# Fitting a minibinder to a DUF1048 protein

The starting design is a 79-residue helical minibinder that rests mainly through its fourth helix on a DUF1048 domain-containing protein from Streptosporangiaceae.

Target sequence, possibly one domain of the protein: MAAESNEPKSRYRQYLEMVTGPIEDKKRYRQFKARTEQLPANYHTAIEALQRYMQYFAPGDADSLLTMLEDLADLFEQSAADGIPIREVVGEDPVEFAETFLRNYPAGHWIGRERERLSNAIDRATGDKQ

Starting binder: MSNYKFAEEVFEKLLEEGEDAALEWAKEASPEQLEEVINYLEEQKAKGEFKKYSAKQRRLIYLILIILSSEYLKKLREQ

A model of the two together, with the target as the first chain:
Amino acid sequence: MAAESNEPKSRYRQYLEMVTGPIEDKKRYRQFKARTEQLPANYHTAIEALQRYMQYFAPGDADSLLTMLEDLADLFEQSAADGIPIREVVGEDPVEFAETFLRNYPAGHWIGRERERLSNAIDRATGDKQ
Amino acid sequence: MSNYKFAEEVFEKLLEEGEDAALEWAKEASPEQLEEVINYLEEQKAKGEFKKYSAKQRRLIYLILIILSSEYLKKLREQ
């Protein structure tokens, strides 16, 4: 169940609040982006791709989202410094990595809810077939 | 006996059991227990003690440290 059952914000609005919201949130986000730019080029490319994918699963509030991004940067910084290859960091299935990583944070699993809503709506439109 | 016997035992358990176990442990641990394990892991990292582990294990160690640090900070904010 979503954390705020009667007042779920759209993922798009939550993302906009992160990039356009309070000065402190904007500062944390800019610092995160600066950290990713300091990574070796291949690690930078990888973390940006992960961030782009993970926006579909964004945690339900700005602090949780920023914490997740900061933790991801921590992992990539430590892995790069240690010489751990990107394939070892994310594994053979980067989608599985991203979704497993997200389990550590409050669920912004709205994509699952939207998938279910779509399926149900189509079932209703087609005469309630299974 | 080192000041880190507790932290060593926790670390070895979490390294064996994985990141889900680390999150579960961190949620139940006191701020003092978290700080002790975090300090132990930071010292081991600084001493290069993790080089004896495989890259897969070192990745897990860094995840454990991240999870514990995140929960530690959450608990401090709640005080």
């Amino acid at each position: 169940m979503a954390a705020e059952s009667n007042e779920p914000k759209s993922r798009y609005r939550q993302y906009l609040e992160m990039v356009t919201g309070p000065i402190e949130d904007k500062k944390r986000y800019r610092q995160f982006k600066a950290r990713t730019e300091q990574l070796p080029a291949n690690y930078h490319t990888a973390i940006e791709a992960l961030q782009r994918y993970m926006q579909y699963f964004a945690p339900g509030d700005a602090d949780s989202l920023l914490t997740m991004l900061e933790d991801l940067a921590d992992l990539f910084e430590q892995s790069a410094a240690d010489g751990i290859p990107i394939r070892e960091v994310v594994g053979e299935d980067p989608v599985e990595f991203a979704e497993t990583f997200l389990r550590n944070y409050p669920a912004g699993h709205w994509i699952g809810r939207e998938r279910e809503r779509l399926s149900n709506a189509i079932d209703r439109a087609t005469g309630d077939k299974q | 006996m080192s000041n880190y016997k507790f932290a060593e035992e926790v670390f070895e358990k979490l390294l064996e059991e994985g990141e889900d176990a680390a999150l579960e442990w961190a949620k139940e641990a006191s701020p003092e227990q978290l700080e002790e394990v975090i300090n132990y892991l930071e010292e081991q990292k600084a001493k290069g003690e993790f080089k004896k582990y495989s890259a897969k294990q070192r990745r897990l160690i860094y995840l454990i440290l991240i999870i514990l640090s995140s929960e530690y900070l959450k608990k401090l904010r709640e005080q």

The structures and binding changes described here all come from computation, not from measurement.

At one end of helix 4, the binder's Arg58 forms a salt bridge with target Asp82, its Tyr62 hydrogen-bonds to the same aspartate, and its Arg59 bonds to the backbone of target Val89. In the middle, binder Leu63 lies against target Leu75 and Phe101, binder Ile66 against target Asp71, Asp74 and Leu75, and binder Ile67 against target Asn104. At the far end, binder Arg77 pairs with target Asp63. From helix 3, binder Lys45 adds a hydrogen bond to target Gln78.

Each mutant is built on, and compared with, the best binder so far, called the reference.

## 1. What do K27E and A55P do together?

Prediction: The K27E and A55P mutant ranks lower. Binder Lys27, in helix 2, has no lasting target contact, and Ala55, in helix 4, only grazes target Ile84 and Glu88. The mutant cannot be placed reliably on the target. Proline may disturb the helix, but its effect cannot be separated from the charge reversal.

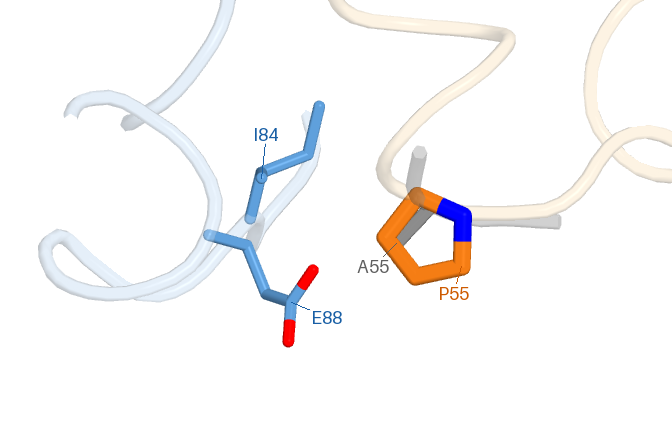
A55P beside target Ile84 and Glu88, with the old side chain gray, the new one orange and target residues blue. Only one of the repeated predictions is pictured each time, with dashes for its possible hydrogen bonds; the text follows the consensus of the predictions, so the two can differ.

## 2. How does Y62R affect binding?

Prediction: Y62R is predicted to weaken binding. The binder's tyrosine lies against target Gln78, Asp82 and Ile84 and hydrogen-bonds to Asp82. Arginine could in principle pair with that aspartate, yet no dependable binding position emerges, suggesting that the ring's shape matters.

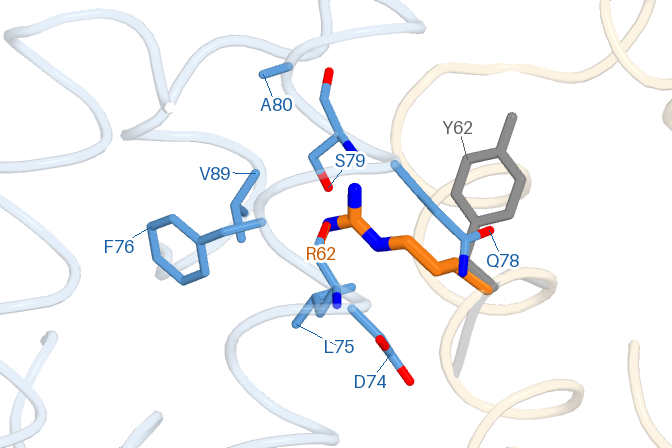
Y62R overlaid on the reference pose, near target residues including Leu75, Gln78 and Val89.

## 3. What happens with R77H?

Prediction: With R77H, predicted affinity is lower. Binder Arg77 forms a salt bridge with target Asp63. Histidine is shorter and mostly uncharged at neutral pH, so it probably cannot sustain that pairing, though the mutant's placement is uncertain.

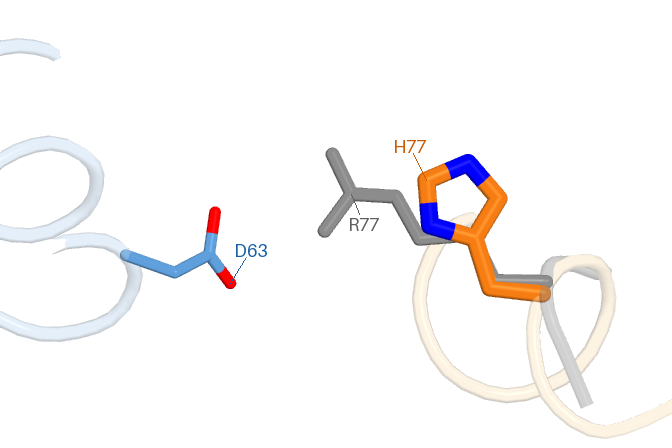
R77H overlaid on the reference pose, with target Asp63.

## 4. What is the effect of K74Q?

Prediction: K74Q ranks about the same and is not kept. Neither lysine nor glutamine at this helix 4 position holds a contact with the target. Elsewhere, binder Lys56 gains contact with target Glu88, while binder Arg59 and Leu63 lose touch with target Phe97 and Phe101, respectively.

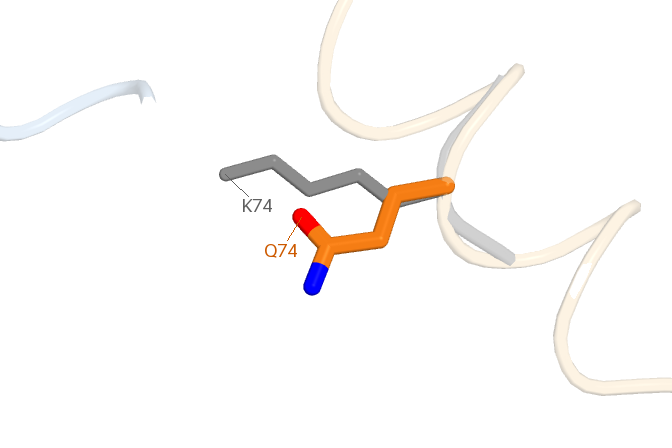
K74Q with the old binder overlaid on the new pose and no target residue close enough to draw.

## 5. How do R59Y and Y62F fare as a pair?

Prediction: R59Y with Y62F is computed to be unfavorable. The edits remove the arginine that bonds to the backbone of target Val89 and the hydroxyl that bonds to target Asp82. Either loss could be responsible, and there is no trustworthy model of how the mutant sits.

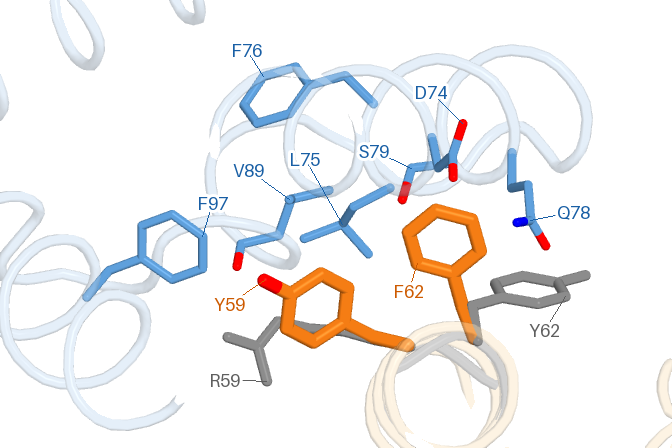
R59Y and Y62F overlaid on the reference pose, near target residues including Gln78, Val89 and Phe97.

## 6. What follows from I67S and E71Q?

Prediction: I67S with E71Q ranks higher, and this mutant becomes the reference. Where binder Ile67 simply leans on target Asn104, Ser67 hydrogen-bonds to it. Binder position 71, also in helix 4, has no persistent contact before or after.

Nearby, binder Ser70 gains a bond to the backbone of target Asn104, and binder Ile66 trades target Leu75 for Phe101. Binder Arg59 loses target Phe97. A small polar side chain plausibly suits the asparagine better, but neither edit is tested alone.

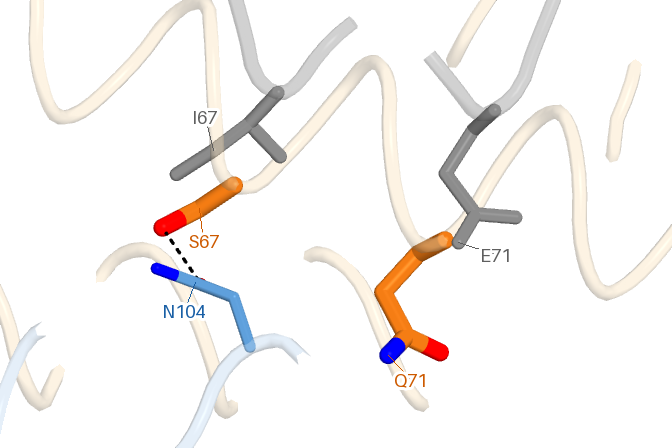
I67S and E71Q, with target Asn104.

## 7. Where does Y62W rank?

Prediction: Y62W ranks far lower. Binder Tyr62 sits against target Gln78 and Ile84 and bonds to Asp82, whereas the mutant has no reliable docking position. Tryptophan is bulkier and lacks the hydroxyl, so being aromatic is apparently not enough here.

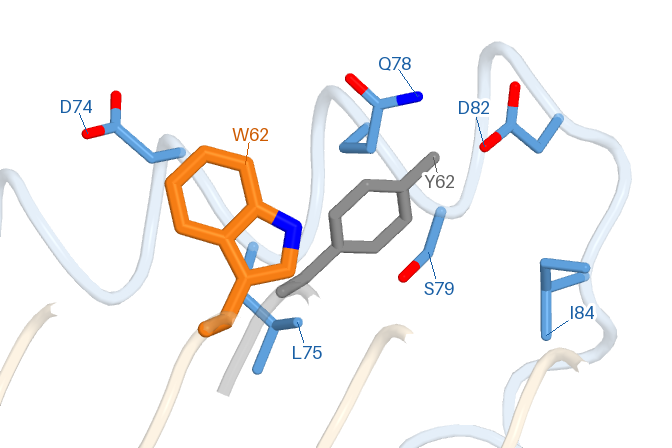
Y62W among target residues including Gln78, Asp82 and Ile84.

## 8. What does L23I change?

Prediction: Predicted affinity is higher with L23I, which is carried forward. This helix 2 residue rests against target Arg103 as either leucine or isoleucine. Moving the side chain's branch point may improve the fit, but the contacts do not explain the gain.

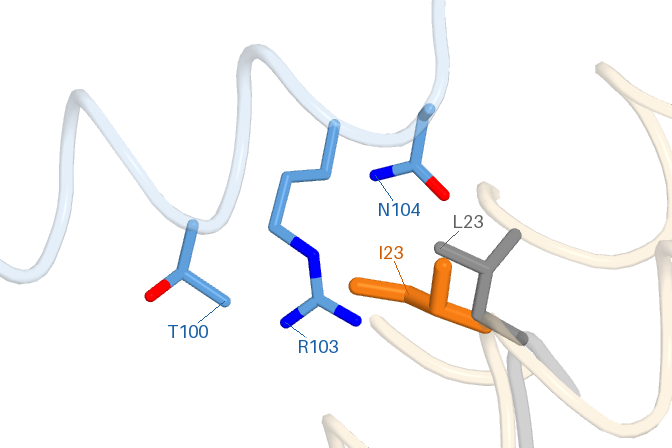
L23I beside target Thr100, Arg103 and Asn104.

## 9. How does S67N compare?

Prediction: S67N is computed to be strongly unfavorable. Binder Ser67 hydrogen-bonds to target Asn104, and although asparagine can also make hydrogen bonds, the mutant cannot be positioned with confidence. The site may need serine's small size as well as its polarity.

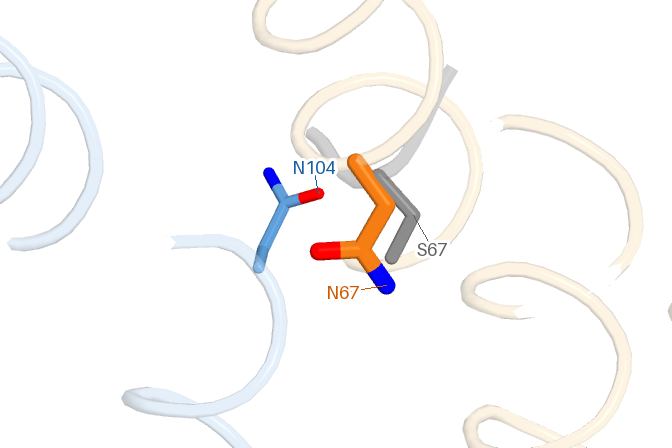
S67N beside target Asn104.

## 10. What does R77K do?

Prediction: R77K leaves predicted affinity about unchanged, so the reference keeps arginine. Lysine preserves the salt bridge to target Asp63, while elsewhere binder Lys27 comes close to the similarly charged target Arg103. Taken with R77H, this suggests that position 77 needs a positive charge on a long side chain.

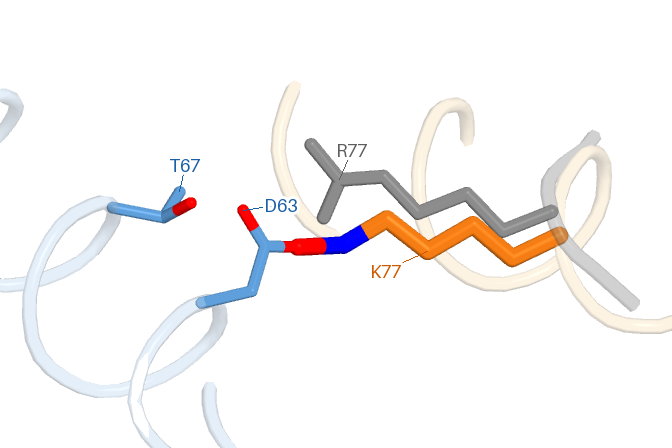
R77K with target Asp63 and Thr67.

## 11. How does the design respond to R58V?

Prediction: R58V is predicted to weaken binding greatly. The binder gives up its salt bridge to target Asp82 for a nonpolar contact with target Ile84, and its Lys27 again approaches target Arg103. The new packing seems a poor substitute for the charge pair.

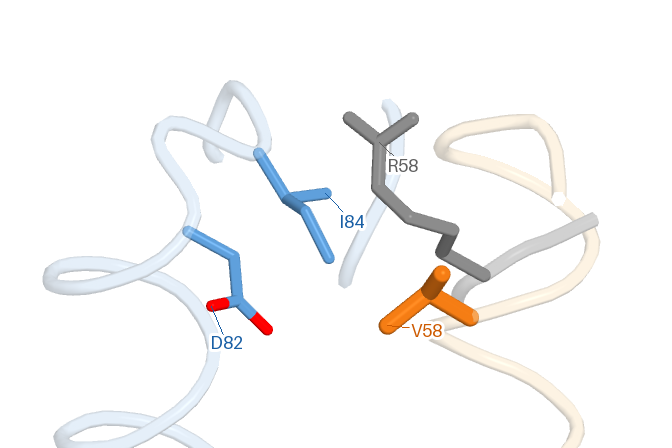
R58V beside target Asp82 and Ile84.

## 12. What comes of I23M?

Prediction: I23M ranks lower. Methionine keeps the contact with target Arg103 and also reaches Thr100, and binder Ala55 gains contact with target Ile84. However, binder Glu24 loses its salt bridge to target Arg103, which may outweigh the added packing.

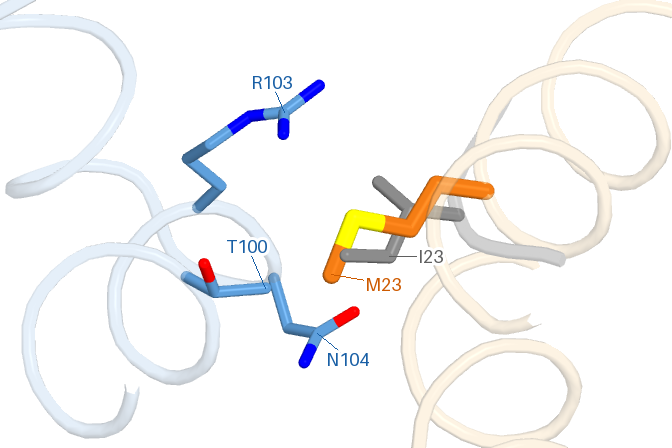
I23M beside target Thr100, Arg103 and Asn104.

## 13. What does K74Q do on the current reference?

Prediction: K74Q is now computed to be favorable and joins the reference. Binder Lys74 has no stable partner, but Gln74 hydrogen-bonds to the backbone of target Asn104 and lies against Pro106 in the adjoining loop.

The same edit makes little difference in mutant 4. The reference has since acquired I67S, E71Q and L23I, which may seat the binder so that glutamine can reach these partners.

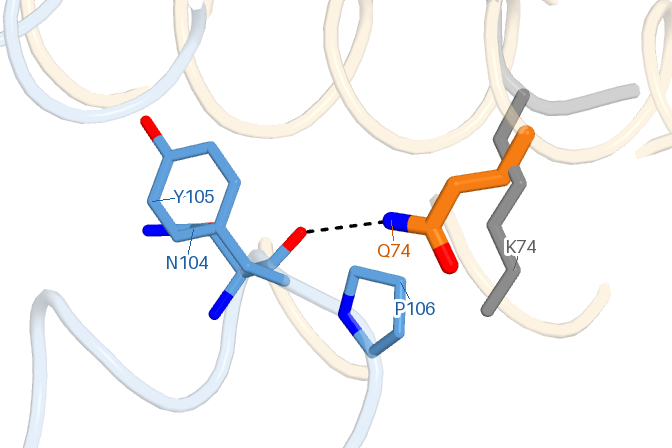
K74Q with target Asn104, Tyr105 and Pro106.

## 14. What happens when E16K accompanies S67I?

Prediction: Predicted affinity is lower for E16K with S67I. Binder position 16, in helix 1, makes no sustained contact either way. Ile67 touches target Asn104 without serine's hydrogen bond, binder Ser70 loses its bond to that residue's backbone, and binder Ile66 leaves target Phe101.

Binder Arg58 gains packing with target Asp82, as do binder Arg59 and Tyr62 with target Ile84. The losses partly reverse mutant 6 and point toward S67I, though E16K may contribute.

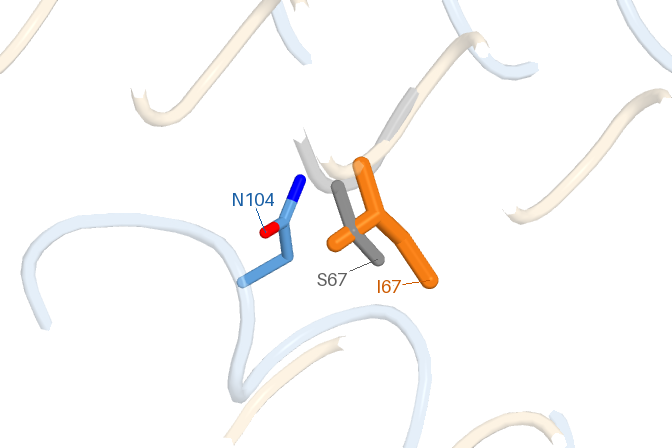
S67I beside target Asn104.

## 15. How does R59M fare?

Prediction: R59M ranks much lower. Binder Arg59 lies against target Glu88 and Val89 and hydrogen-bonds to the backbone of both. Methionine touches target Ile84 and Val89, but its side chain cannot donate hydrogen bonds, a likely reason for the drop.

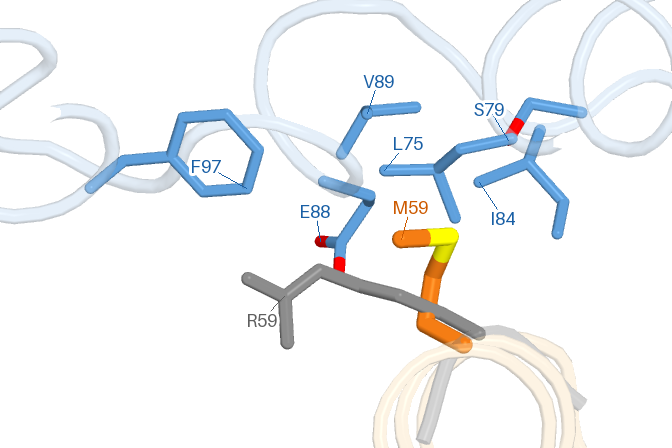
R59M among target residues including Ile84, Glu88 and Val89.

## 16. What is the outcome of L73R?

Prediction: L73R is predicted to strengthen binding and is kept. Binder Leu73, in helix 4, does not consistently touch the target. Arginine lies against target Thr67 and forms a salt bridge with target Asp71, so its length and charge appear well matched to this acidic surface.

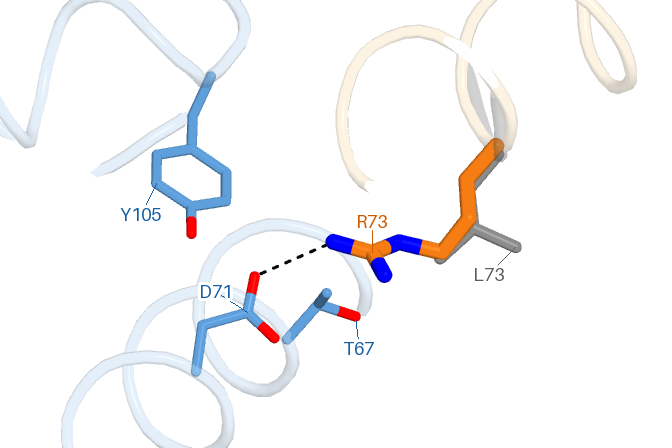
L73R with target Thr67, Asp71 and Tyr105.

## 17. Where does R58G land?

Prediction: R58G is computed to be unfavorable. Glycine loses the salt bridge to target Asp82 and only brushes Ile84, while binder Ile23 loses contact with target Thr100. As with valine, the missing charge is a plausible cause, although the contacts do not explain why the penalty is smaller here.

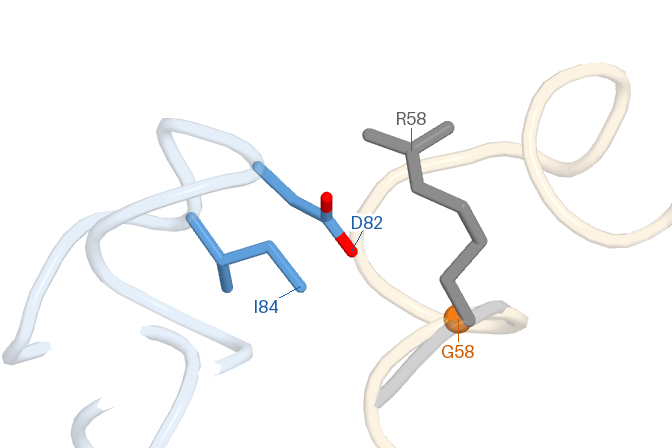
R58G beside target Asp82 and Ile84.

## 18. What do D20Y and R73F do in combination?

Prediction: With D20Y and R73F, predicted affinity is far lower. In helix 2, binder Asp20 forms a salt bridge with target Arg103, which Tyr20 merely rests against. Binder Phe73 keeps neither arginine's contact with target Thr67 nor its bridge to Asp71, though binder Ile23 gains contact with target Asn104. The lost charge pairs probably account for the decline, in unknown proportions.

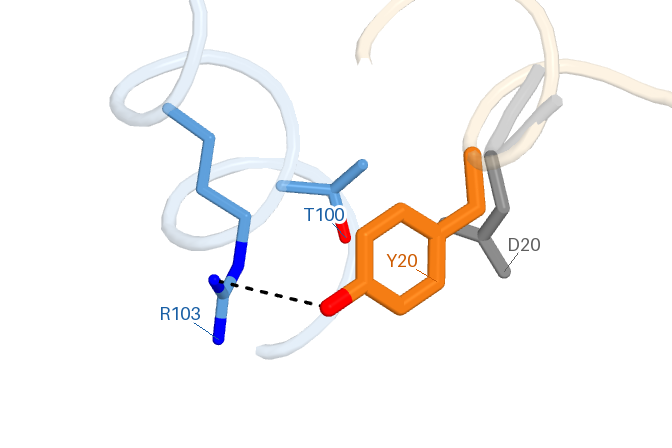
D20Y beside target Thr100 and Arg103.

## The resulting design

The best design overall is mutant 16, which carries L23I, I67S, E71Q, L73R and K74Q. It ranks far higher than the starting design, and its interface is predicted with confidence.

Final binder: MSNYKFAEEVFEKLLEEGEDAAIEWAKEASPEQLEEVINYLEEQKAKGEFKKYSAKQRRLIYLILISLSSQYRQKLREQ

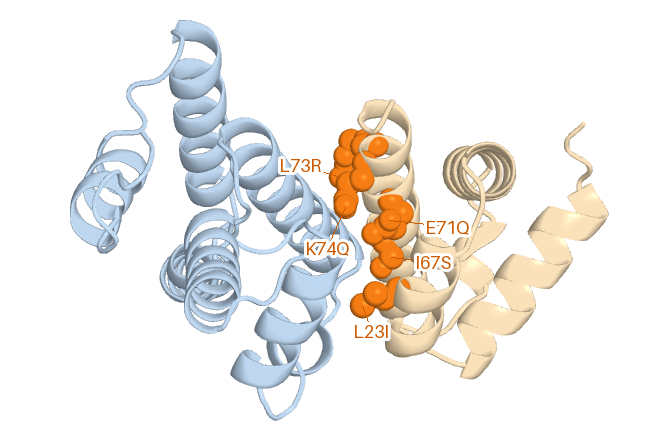
The whole final complex, with the target pale blue, the binder pale orange and side chains that differ from the start as orange spheres.

## What this target wants from a binder

The predictions favor long, positively charged side chains along helix 4, facing the target's aspartates: Arg58 for target Asp82, Arg73 for target Asp71, and arginine or lysine at 77 for target Asp63. They also favor keeping binder Arg59, which bonds to the backbone of target Glu88 and Val89, and binder Tyr62, which offers both packing and hydrogen bonds to target Gln78 and Asp82.

Around target Asn104, the modelled preference is for neutral hydrogen-bonding groups: a small serine at binder position 67 and, in the later designs, glutamine at 74. Binder Ser70 bonds there too, while binder Leu63 and Ile66 cover the nonpolar patch at target Leu75 and Phe101, although these three positions are never varied.

On helix 2, isoleucine ranks above leucine and methionine at position 23, with binder Asp20 and Glu24 pairing with target Arg103 on either side.

The predictions argue against trading salt bridges or hydrogen bonds for packing alone, replacing Tyr62 with arginine or tryptophan, and putting asparagine, or probably isoleucine, at binder position 67. Several mutants gain nonpolar contacts and still rank lower, so the computed advantage appears to lie in giving the target's charged and polar groups partners of the right size.